Reading a Nanobody Interface Through Successive Edits

Target, the tail fiber assembly protein from Pseudomonas: MPYYIADIRGFDHSETPPAGSVFVSDEDFQALFREVASRPGASIVPNRQGYPVLRDAPEPTTEELATAARVRRDDLLAKAALRIAPLQDAVDIDLASETEVQALKAWKTYRIDLNRIELQGGFPASIEWPQPPAVIET
Starting nanobody, numbered sequentially along its chain: QVQLQESGGGLVQAGGSLRLSCVASGRIPSSTYMVWFRQAPGKERKFVAAINGSYKMYAESVKGRFTISRDNAKNTVHLQMNSLKPEDTAVYYCHSLNFPLGLQYWGKGTQVTVSS

Backbone model:
């Protein structure tokens, strides 16, 4: 069943209402969904009561997209730092396995690519996000 | 930028079947709806089916005949079209909609022609 979550401007189809959501009938959801998909520049935004309404709003500006991309990049950089730190420690004191050395290189490459997303020709409208390496269990 | 590419269109006799595929470049966020639309000659683009996780939605005109499915490992969405009718003749478009970011992407379309 569709529940609208104003804080994330998104729908959840769970059987249990998410926190802060409002119920939207299947018919109303399908109507809103089709309207947004069929009208360039239209979007679904919450009203004051947290219900989804259609608005003829422009697409996000280049600066709004860039801001969102930088927030995501910084979150991913922080997560990468948590993965890198123990691998770097193991290398630094000559305790790293070959697998750990390769993982360290992969995570550092990932972090470098994240730092360079603003250099991509499509930034911020179209970003090729780097893929994180697989997590290694010790 | 997400790029969508449809395939599987063609010419088919009424009562026949076709399976459309849509491959997306890169990984699509889990909150993204993958959608099929169609546009008949001289008509506006109309909703056909959508999928998000296990949630599926169909236009009334295709319920029981069309089935949408998703292969997340291959970033691919399929539309199985059975019991095709001449009125199903259209260009079929793959579409992605990410509500939290408001991003929409469209494929270039694939032609489906159903002869009587």
């Amino acid at each position: 069943m569709p529940y609208y979550i104003a804080d994330i401007r998104g729908f959840d189809h769970s059987e249990t209402p998410p926190a802060g959501s409002v119920f939207v009938s299947d018919e109303d959801f399908q109507a809103l969904f089709r309207e947004v998909a069929s009208r360039p520049g239209a979007s679904i935004v919450p009203n004051r009561q947290g219900y989804p309404v259609l608005r003829d709003a422009p697409e996000p500006t280049t600066e709004e997209l860039a801001t969102a991309a930088r927030v995501r990049r910084d979150d991913l950089l922080a997560k990468a730092a948590l993965r890198i730190a123990p691998l770097q420690d193991a290398v630094d004191i000559d305790l790293a396995s070959e697998t750990e050395v390769q993982a360290l290189k992969a995570w550092k490459t990932y972090r470098i690519d994240l730092n360079r997303i603003e250099l991509q020709g499509g930034f911020p409208a179209s970003i090729e996000w780097p893929q994180p390496p697989a997590v290694i269990e010790t | 930028q997400v790029q969508l590419q449809e395939s599987g269109g063609g010419l088919v006799q009424a009562g026949g079947s076709l399976r459309l595929s849509c491959v997306a470049s890169g990984r699509i966020p889990s909150s993204t709806y993958m959608v099929w639309f169609r546009q008949a000659p001289g008509k506006e683009r109309k909703f056909v089916a959508a999928i998000n996780g296990s949630y599926k939605m169909y236009a009334e005109s295709v319920k029981g005949r069309f089935t949408i499915s998703r292969d997340n490992a291959k970033n691919t969405v399929h539309l199985q079209m059975n019991s095709l009718k001449p009125e199903d003749t259209a260009v079929y478009y793959c579409h992605s909609l990410n509500f939290p970011l408001g991003l929409q992407y469209w494929g270039k379309g694939t032609q489906v022609t159903v002869s009587s």

No structure or outcome below was measured; each effect was worked out by comparing how a structure prediction model judged the interfaces.

1. After p.Tyr55Leu and p.Gln104Trp, the predicted affinity for the target was lower than that of the parent sequence, the name used here for the best design so far. Tyr55, in CDR2, had lain against the target's His13, while Gln104, in CDR3, had only grazed the target's Val36 and Ala42. The model could not place either new side chain reliably, so their contacts are unknown. Leucine has no aromatic ring to offer His13, which may have contributed, but the two edits were not separated. The parent sequence stayed as it was.

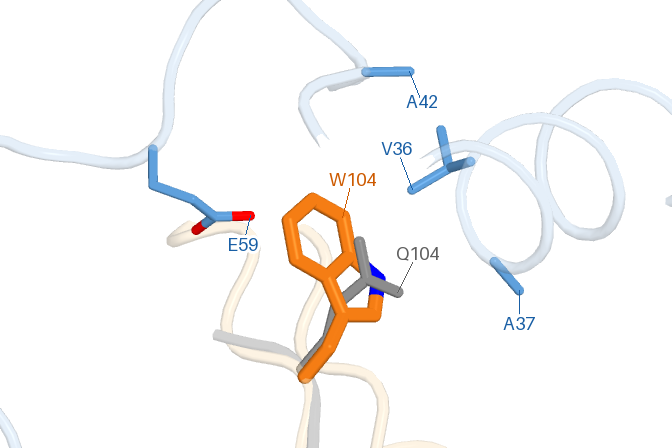
Binder edit p.Gln104Trp laid onto the earlier design's pose, with the old side chain in gray, the new one in orange and the target's Val36, Ala37, Ala42 and Glu59 in blue. The close-ups each come from a single predicted structure, whose polar contacts are dashed; a bond that most other predictions lack is treated as absent in the text.

2. It was p.Met57Ser together with p.Leu97Ile that was evaluated next, and the resulting binder was predicted to be a tighter binder of the target than the parent sequence. In CDR2, Met57 had rested on the target's Phe29 and Gln30; Ser57 instead formed a hydrogen bond with Gln30. In CDR3, Leu97 had touched the target's Phe33, and Ile97 reached both Phe33 and Val36. The pose also shifted, bringing the binder's Pro100 against the target's Gly10. Isoleucine remains greasy, which plausibly suits Phe33 and Val36, but the gain cannot be assigned to either edit. Both were carried forward.

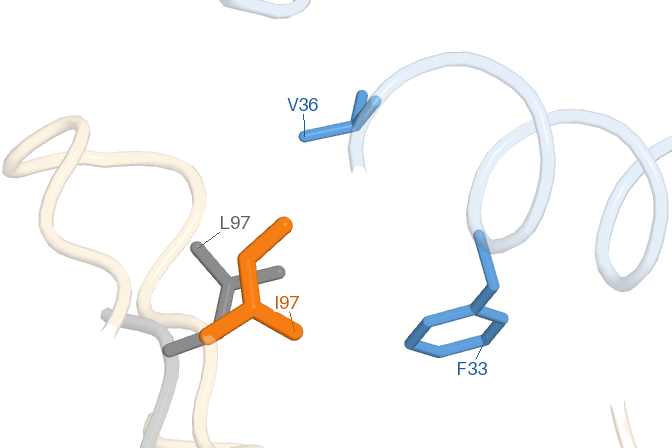
Binder edit p.Leu97Ile beside the target's Phe33 and Val36.

3. Carrying p.Tyr33Arg and p.Ile97Asp, the binder was predicted to bind far worse than the parent sequence. Tyr33, in CDR1, had made a hydrogen bond to the target's His13 and lain against His13, Phe29 and Phe33. Ile97 had covered the target's Phe33 and Val36. Neither replacement could be placed with confidence. A likely reason is that both edits put a charge where the target offers mainly nonpolar side chains, though their shares in the loss are unknown. Neither was kept.

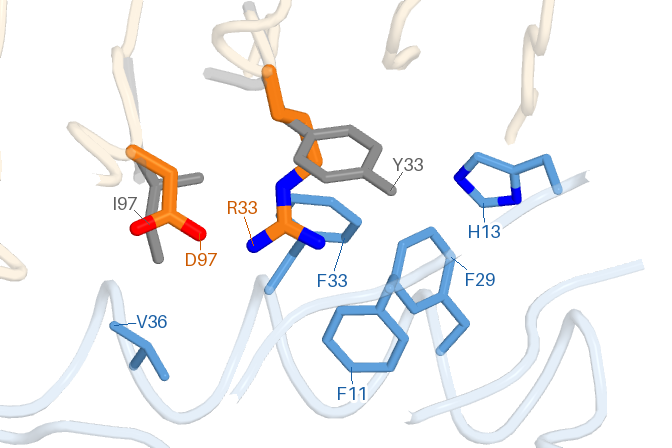
Binder edits p.Tyr33Arg and p.Ile97Asp laid onto the earlier design's pose, near the target's Phe11, His13, Phe29, Phe33 and Val36.

4. The p.Tyr33Asn variant's predicted affinity probably sank far below that of the parent sequence. This edit stood alone, so the loss belongs to position 33. The tyrosine had combined a hydrogen bond to the target's His13 with contacts to His13, Phe29 and Phe33. Asparagine is polar, but it is smaller and has no aromatic ring, so it probably could not cover the same surface. Its actual placement was too uncertain to describe. Tyr33 was retained.

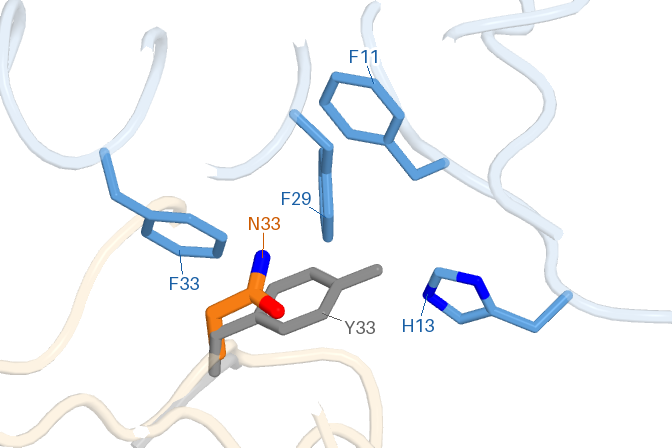
Binder edit p.Tyr33Asn laid onto the earlier design's pose, near the target's Phe11, His13, Phe29 and Phe33.

5. With p.Val35Tyr and p.Ser57His, modelled binding came out far weaker than for the parent sequence. Val35, in CDR1, had sat against the target's Phe33, and Ser57 had held its hydrogen bond to the target's Gln30. No trustworthy position emerged for either new side chain. Tyrosine is much bulkier than valine, so crowding near Phe33 is one possible cause, but the pair does not reveal which edit did the harm. The parent sequence was unchanged.

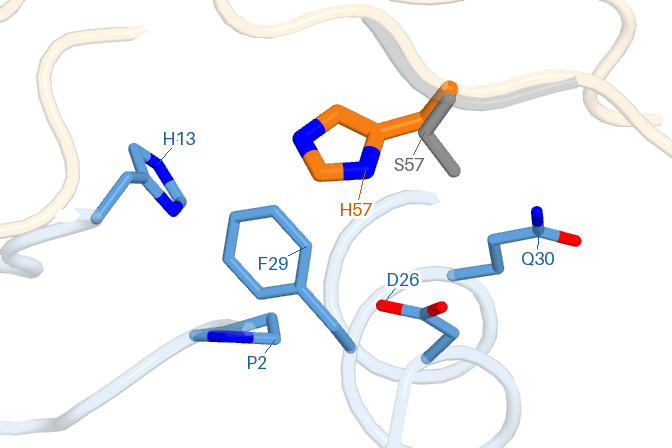
Binder edit p.Ser57His laid onto the earlier design's pose, near the target's Pro2, His13, Asp26, Phe29 and Gln30.

6. Seemingly, the p.Gly102Asn variant's predicted affinity for the target, compared with that of the parent sequence, was higher. Gly102, in CDR3, had made no steady contact with the target. Asn102 lay against the target's Ser43, which sits in a strand. Glycine has no side chain to extend, whereas asparagine brings a small polar one, a reasonable match for a serine. The edit was carried forward.

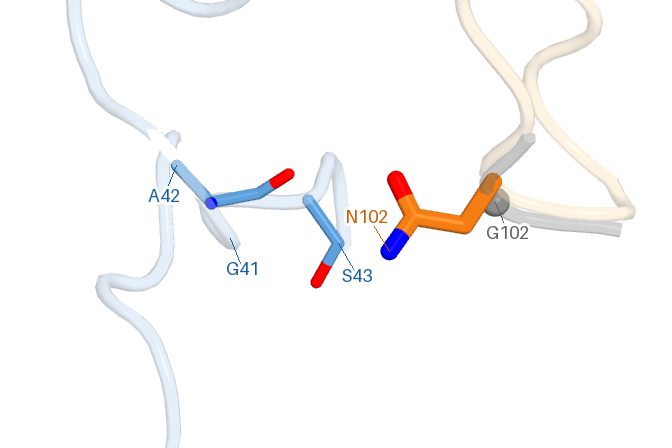
Binder edit p.Gly102Asn near the target's Gly41, Ala42 and Ser43.

7. After p.Tyr33Arg and p.Tyr55Arg, the predicted affinity for the target was far lower. Tyr33 had its hydrogen bond to the target's His13 and its contacts with His13, Phe29 and Phe33. By this stage Tyr55 touched the target's Pro2, His13 and Phe29 and made a hydrogen bond to Asp26. Neither arginine could be placed reliably. The double edit removed two aromatic rings from one patch, which probably mattered more than any attraction between arginine and the acidic Asp26. Both tyrosines stayed.

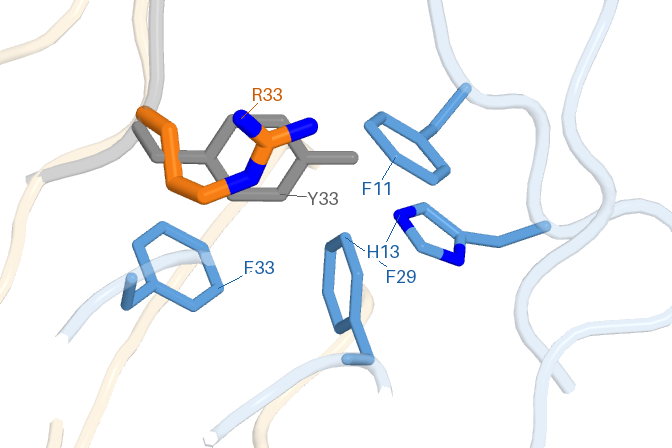
Binder edit p.Tyr33Arg laid onto the earlier design's pose, near the target's Phe11, His13, Phe29 and Phe33.

8. It was p.Pro100Arg that was evaluated here, and the resulting binder was predicted to be about as tight a binder of the target as the parent sequence. Pro100, in CDR3, had rested on the target's Gly10. Arg100 kept that contact and added a hydrogen bond from its side chain to the backbone of the target's Ile8, while the binder's Phe99 gained contact with the target's Phe29. The contacts do not explain why these additions brought no predicted benefit. Proline was kept.

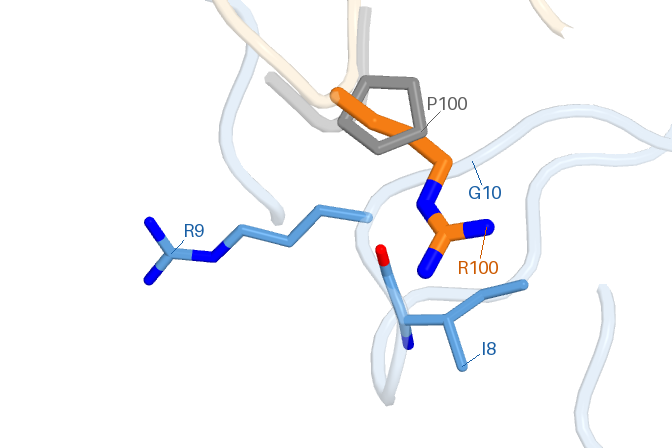
Binder edit p.Pro100Arg near the target's Ile8, Arg9 and Gly10.

9. Carrying p.Asn102Tyr, the binder was predicted to bind far worse than the parent sequence. Asn102 had touched only the target's Ser43. Tyr102 touched Val36, Ser43 and Ile44, and its side chain made a hydrogen bond to the backbone of Ile44. Yet the pose shifted. The binder's His95 gained the target's Ala37, but Phe37 and Ala50 both lost the target's Phe33, and Phe47 lost the target's Arg34. The larger tyrosine may have forced this shift, trading established contacts for local ones. Asn102 remained.

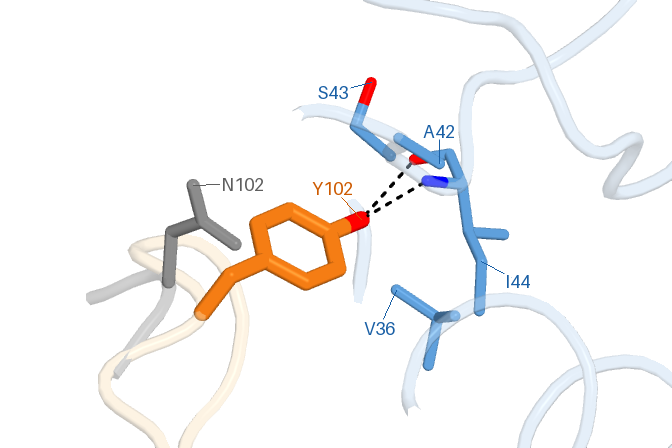
Binder edit p.Asn102Tyr, with the old binder laid onto the new pose, near the target's Val36, Ala42, Ser43 and Ile44.

10. The predicted affinity of the variant with p.Tyr33Leu and p.Ala59Lys probably sank far below that of the parent sequence. Tyr33 again gave up its place beside the target's His13, Phe29 and Phe33, while Ala59, in CDR2, had scarcely met the target's Gln30. Neither new side chain was placed confidently. Leucine is nonpolar, but it has neither the ring nor the hydroxyl of tyrosine, which may explain part of the loss; the contribution of Lys59 is unknown. Neither edit was kept.

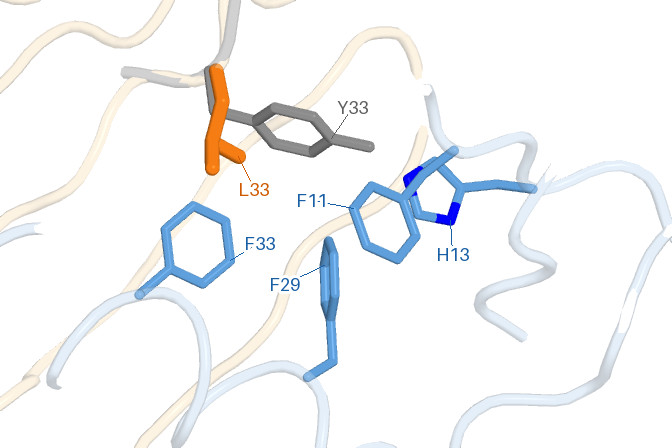
Binder edit p.Tyr33Leu laid onto the earlier design's pose, near the target's Phe11, His13, Phe29 and Phe33.

11. With p.Ser57Leu, modelled binding came out stronger than for the parent sequence. Ser57 had offered a hydrogen bond to the target's Gln30. Leu57 gave that up and lay against Asp26, Phe29, Gln30 and Phe33 on the target's helices, while the binder's Phe99 also gained Phe29. The likely reason is that a nonpolar side chain suits the two phenylalanines better than a small polar one. Leu57 was carried forward.

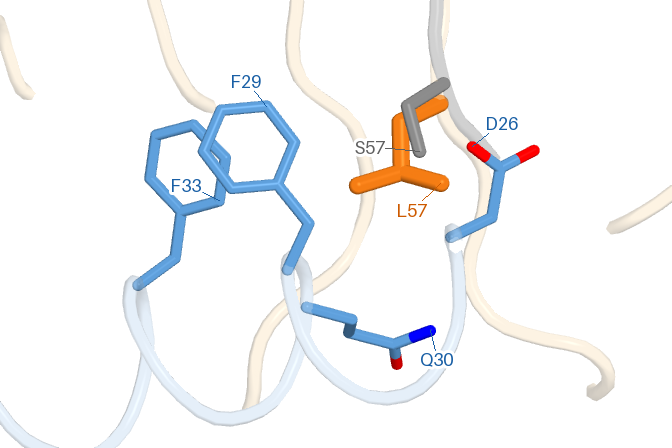
Binder edit p.Ser57Leu near the target's Asp26, Phe29, Gln30 and Phe33.

12. Seemingly, the predicted affinity of the variant with p.Tyr33Ile and p.Phe99Ala, compared with that of the parent sequence, was far lower. Ile33 touched the target's Phe11 and Phe33 but lost His13 and Phe29. Phe99, in CDR3, had met the target's Phe11, Phe29, Phe33 and Ile44, whereas Ala99 met only Arg9. The pose shifted: the binder's Ser31 gained Gly10 and Phe11, including a backbone hydrogen bond with Phe11, while Val35 lost Phe33 and Phe37 lost Arg34 and Ala37. Losing two aromatic side chains at once probably weakened the nonpolar core, though their shares cannot be separated. Both originals stayed.

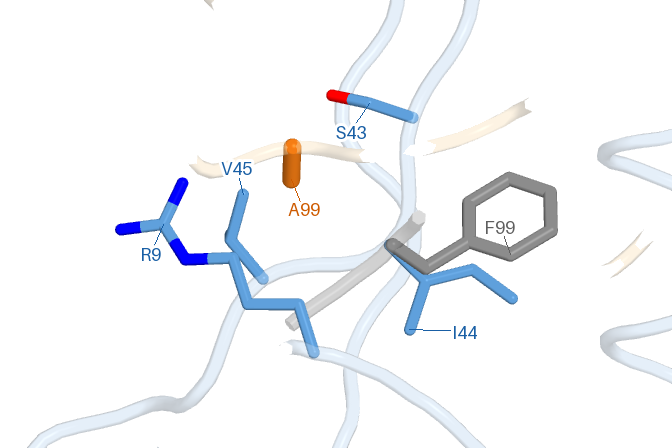
Binder edit p.Phe99Ala, with the old binder laid onto the new pose, near the target's Arg9, Ser43, Ile44 and Val45.

13. After p.Tyr55Lys, the predicted affinity for the target was far lower. Tyr55 had touched the target's Pro2, His13 and Phe29 and made a hydrogen bond to Asp26; Lys55 kept only His13. Nearby, the binder's Tyr33 lost its packing against His13, Ala50 lost Phe33 and Leu57 lost Asp26. Lysine's positive charge might have been expected to favor the acidic Asp26, but it evidently did not replace tyrosine's broad aromatic contact. Tyr55 was kept.

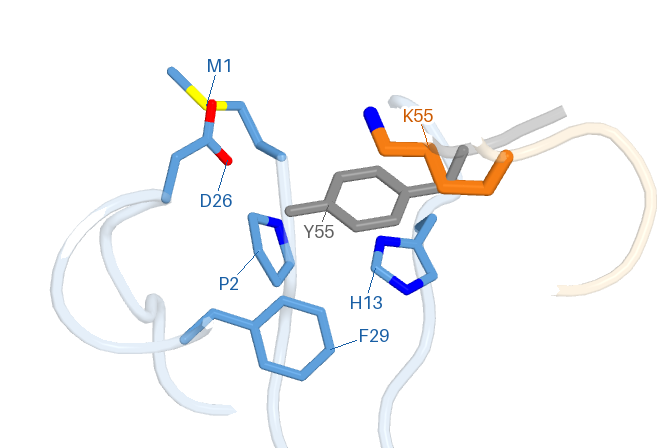
Binder edit p.Tyr55Lys near the target's Met1, Pro2, His13, Asp26 and Phe29.

14. It was p.Tyr55Leu with p.His95Leu that was evaluated, and the resulting binder was predicted to be a far looser binder of the target than the parent sequence. Tyr55 had the same four target partners as before, while His95, in CDR3, had only brushed the target's Ala37. The model gave no dependable position for either leucine. Leucine cannot form tyrosine's side-chain hydrogen bond to Asp26, a plausible part of the loss, but the effect of His95 was not isolated. The parent sequence stood.

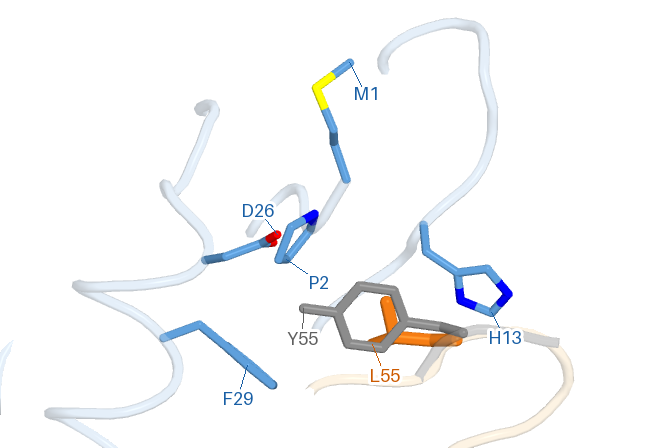
Binder edit p.Tyr55Leu near the target's Met1, Pro2, His13, Asp26 and Phe29.

15. Carrying p.Met34Leu, the binder was predicted to bind about like the parent sequence. Met34, in CDR1, made no steady contact with the target, and neither did Leu34. Exchanging one nonpolar side chain for another away from the interface probably left the binding surface much as it was. Methionine was kept.

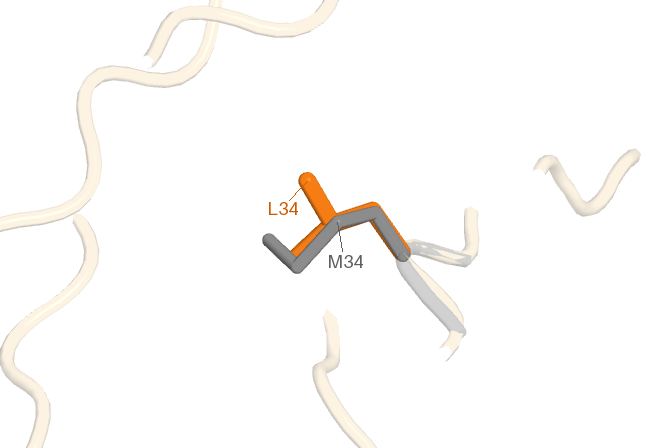
Binder edit p.Met34Leu, with no target residue close enough to be drawn.

16. The p.Tyr58Phe variant's predicted affinity probably stayed about level with that of the parent sequence. Tyr58, in CDR2, had only skimmed the target's Gln30, and Phe58 did the same. The edit removes a hydroxyl but keeps the ring, and that hydroxyl had no recorded bond to the target to lose. Tyr58 was retained.

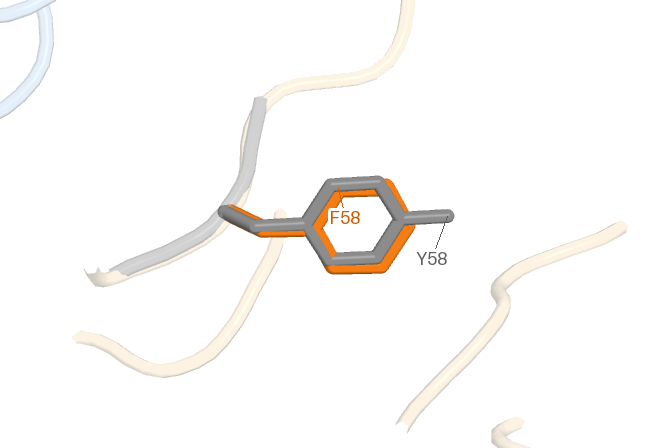
Binder edit p.Tyr58Phe, with no target residue close enough to be drawn.

The overall best was therefore the design from round 11, which differs from the starting nanobody by p.Met57Leu, p.Leu97Ile and p.Gly102Asn. Its predicted affinity was far better than the start's, though the modelled interface is only moderately confident.

Final nanobody: QVQLQESGGGLVQAGGSLRLSCVASGRIPSSTYMVWFRQAPGKERKFVAAINGSYKLYAESVKGRFTISRDNAKNTVHLQMNSLKPEDTAVYYCHSINFPLNLQYWGKGTQVTVSS

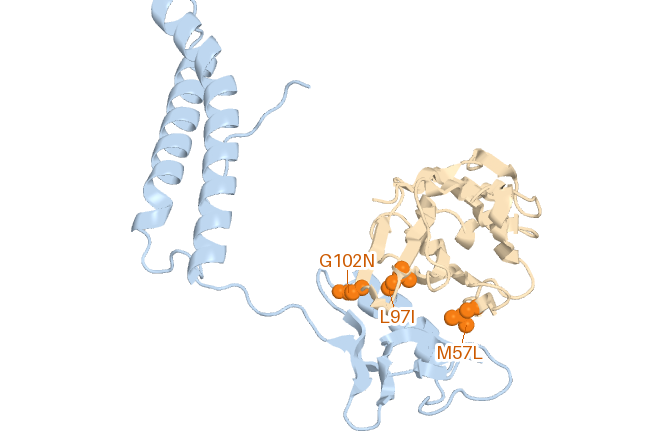
The whole final complex, with the target in pale blue, the binder in pale orange and the side chains that differ from the start as orange spheres.

What the predictions favor is a binder that covers the target's Phe29 and Phe33 with nonpolar and aromatic side chains while meeting the polar groups at their edge. Binder positions 33 and 55 each call for tyrosine, whose ring and hydroxyl serve the target's His13 and Asp26 as well as its phenylalanines. Every replacement tried at either position was predicted to weaken binding, and the single edits p.Tyr33Asn and p.Tyr55Lys show that each tyrosine matters by itself. Position 57 favors leucine over serine; leucine and the original methionine were never compared directly. Position 97 appears to suit isoleucine and position 99 phenylalanine, but those edits were tested only in pairs, so that advice is tentative. The same doubt covers keeping valine at 35. At position 102, a small polar asparagine beside the target's Ser43 was favored over both glycine and bulky tyrosine. Positions 34, 58 and 100 tolerated the single edits tried. The main things to avoid are charged or ringless side chains in place of the two tyrosines, and large side chains that add contacts locally while shifting the whole binder off Phe33.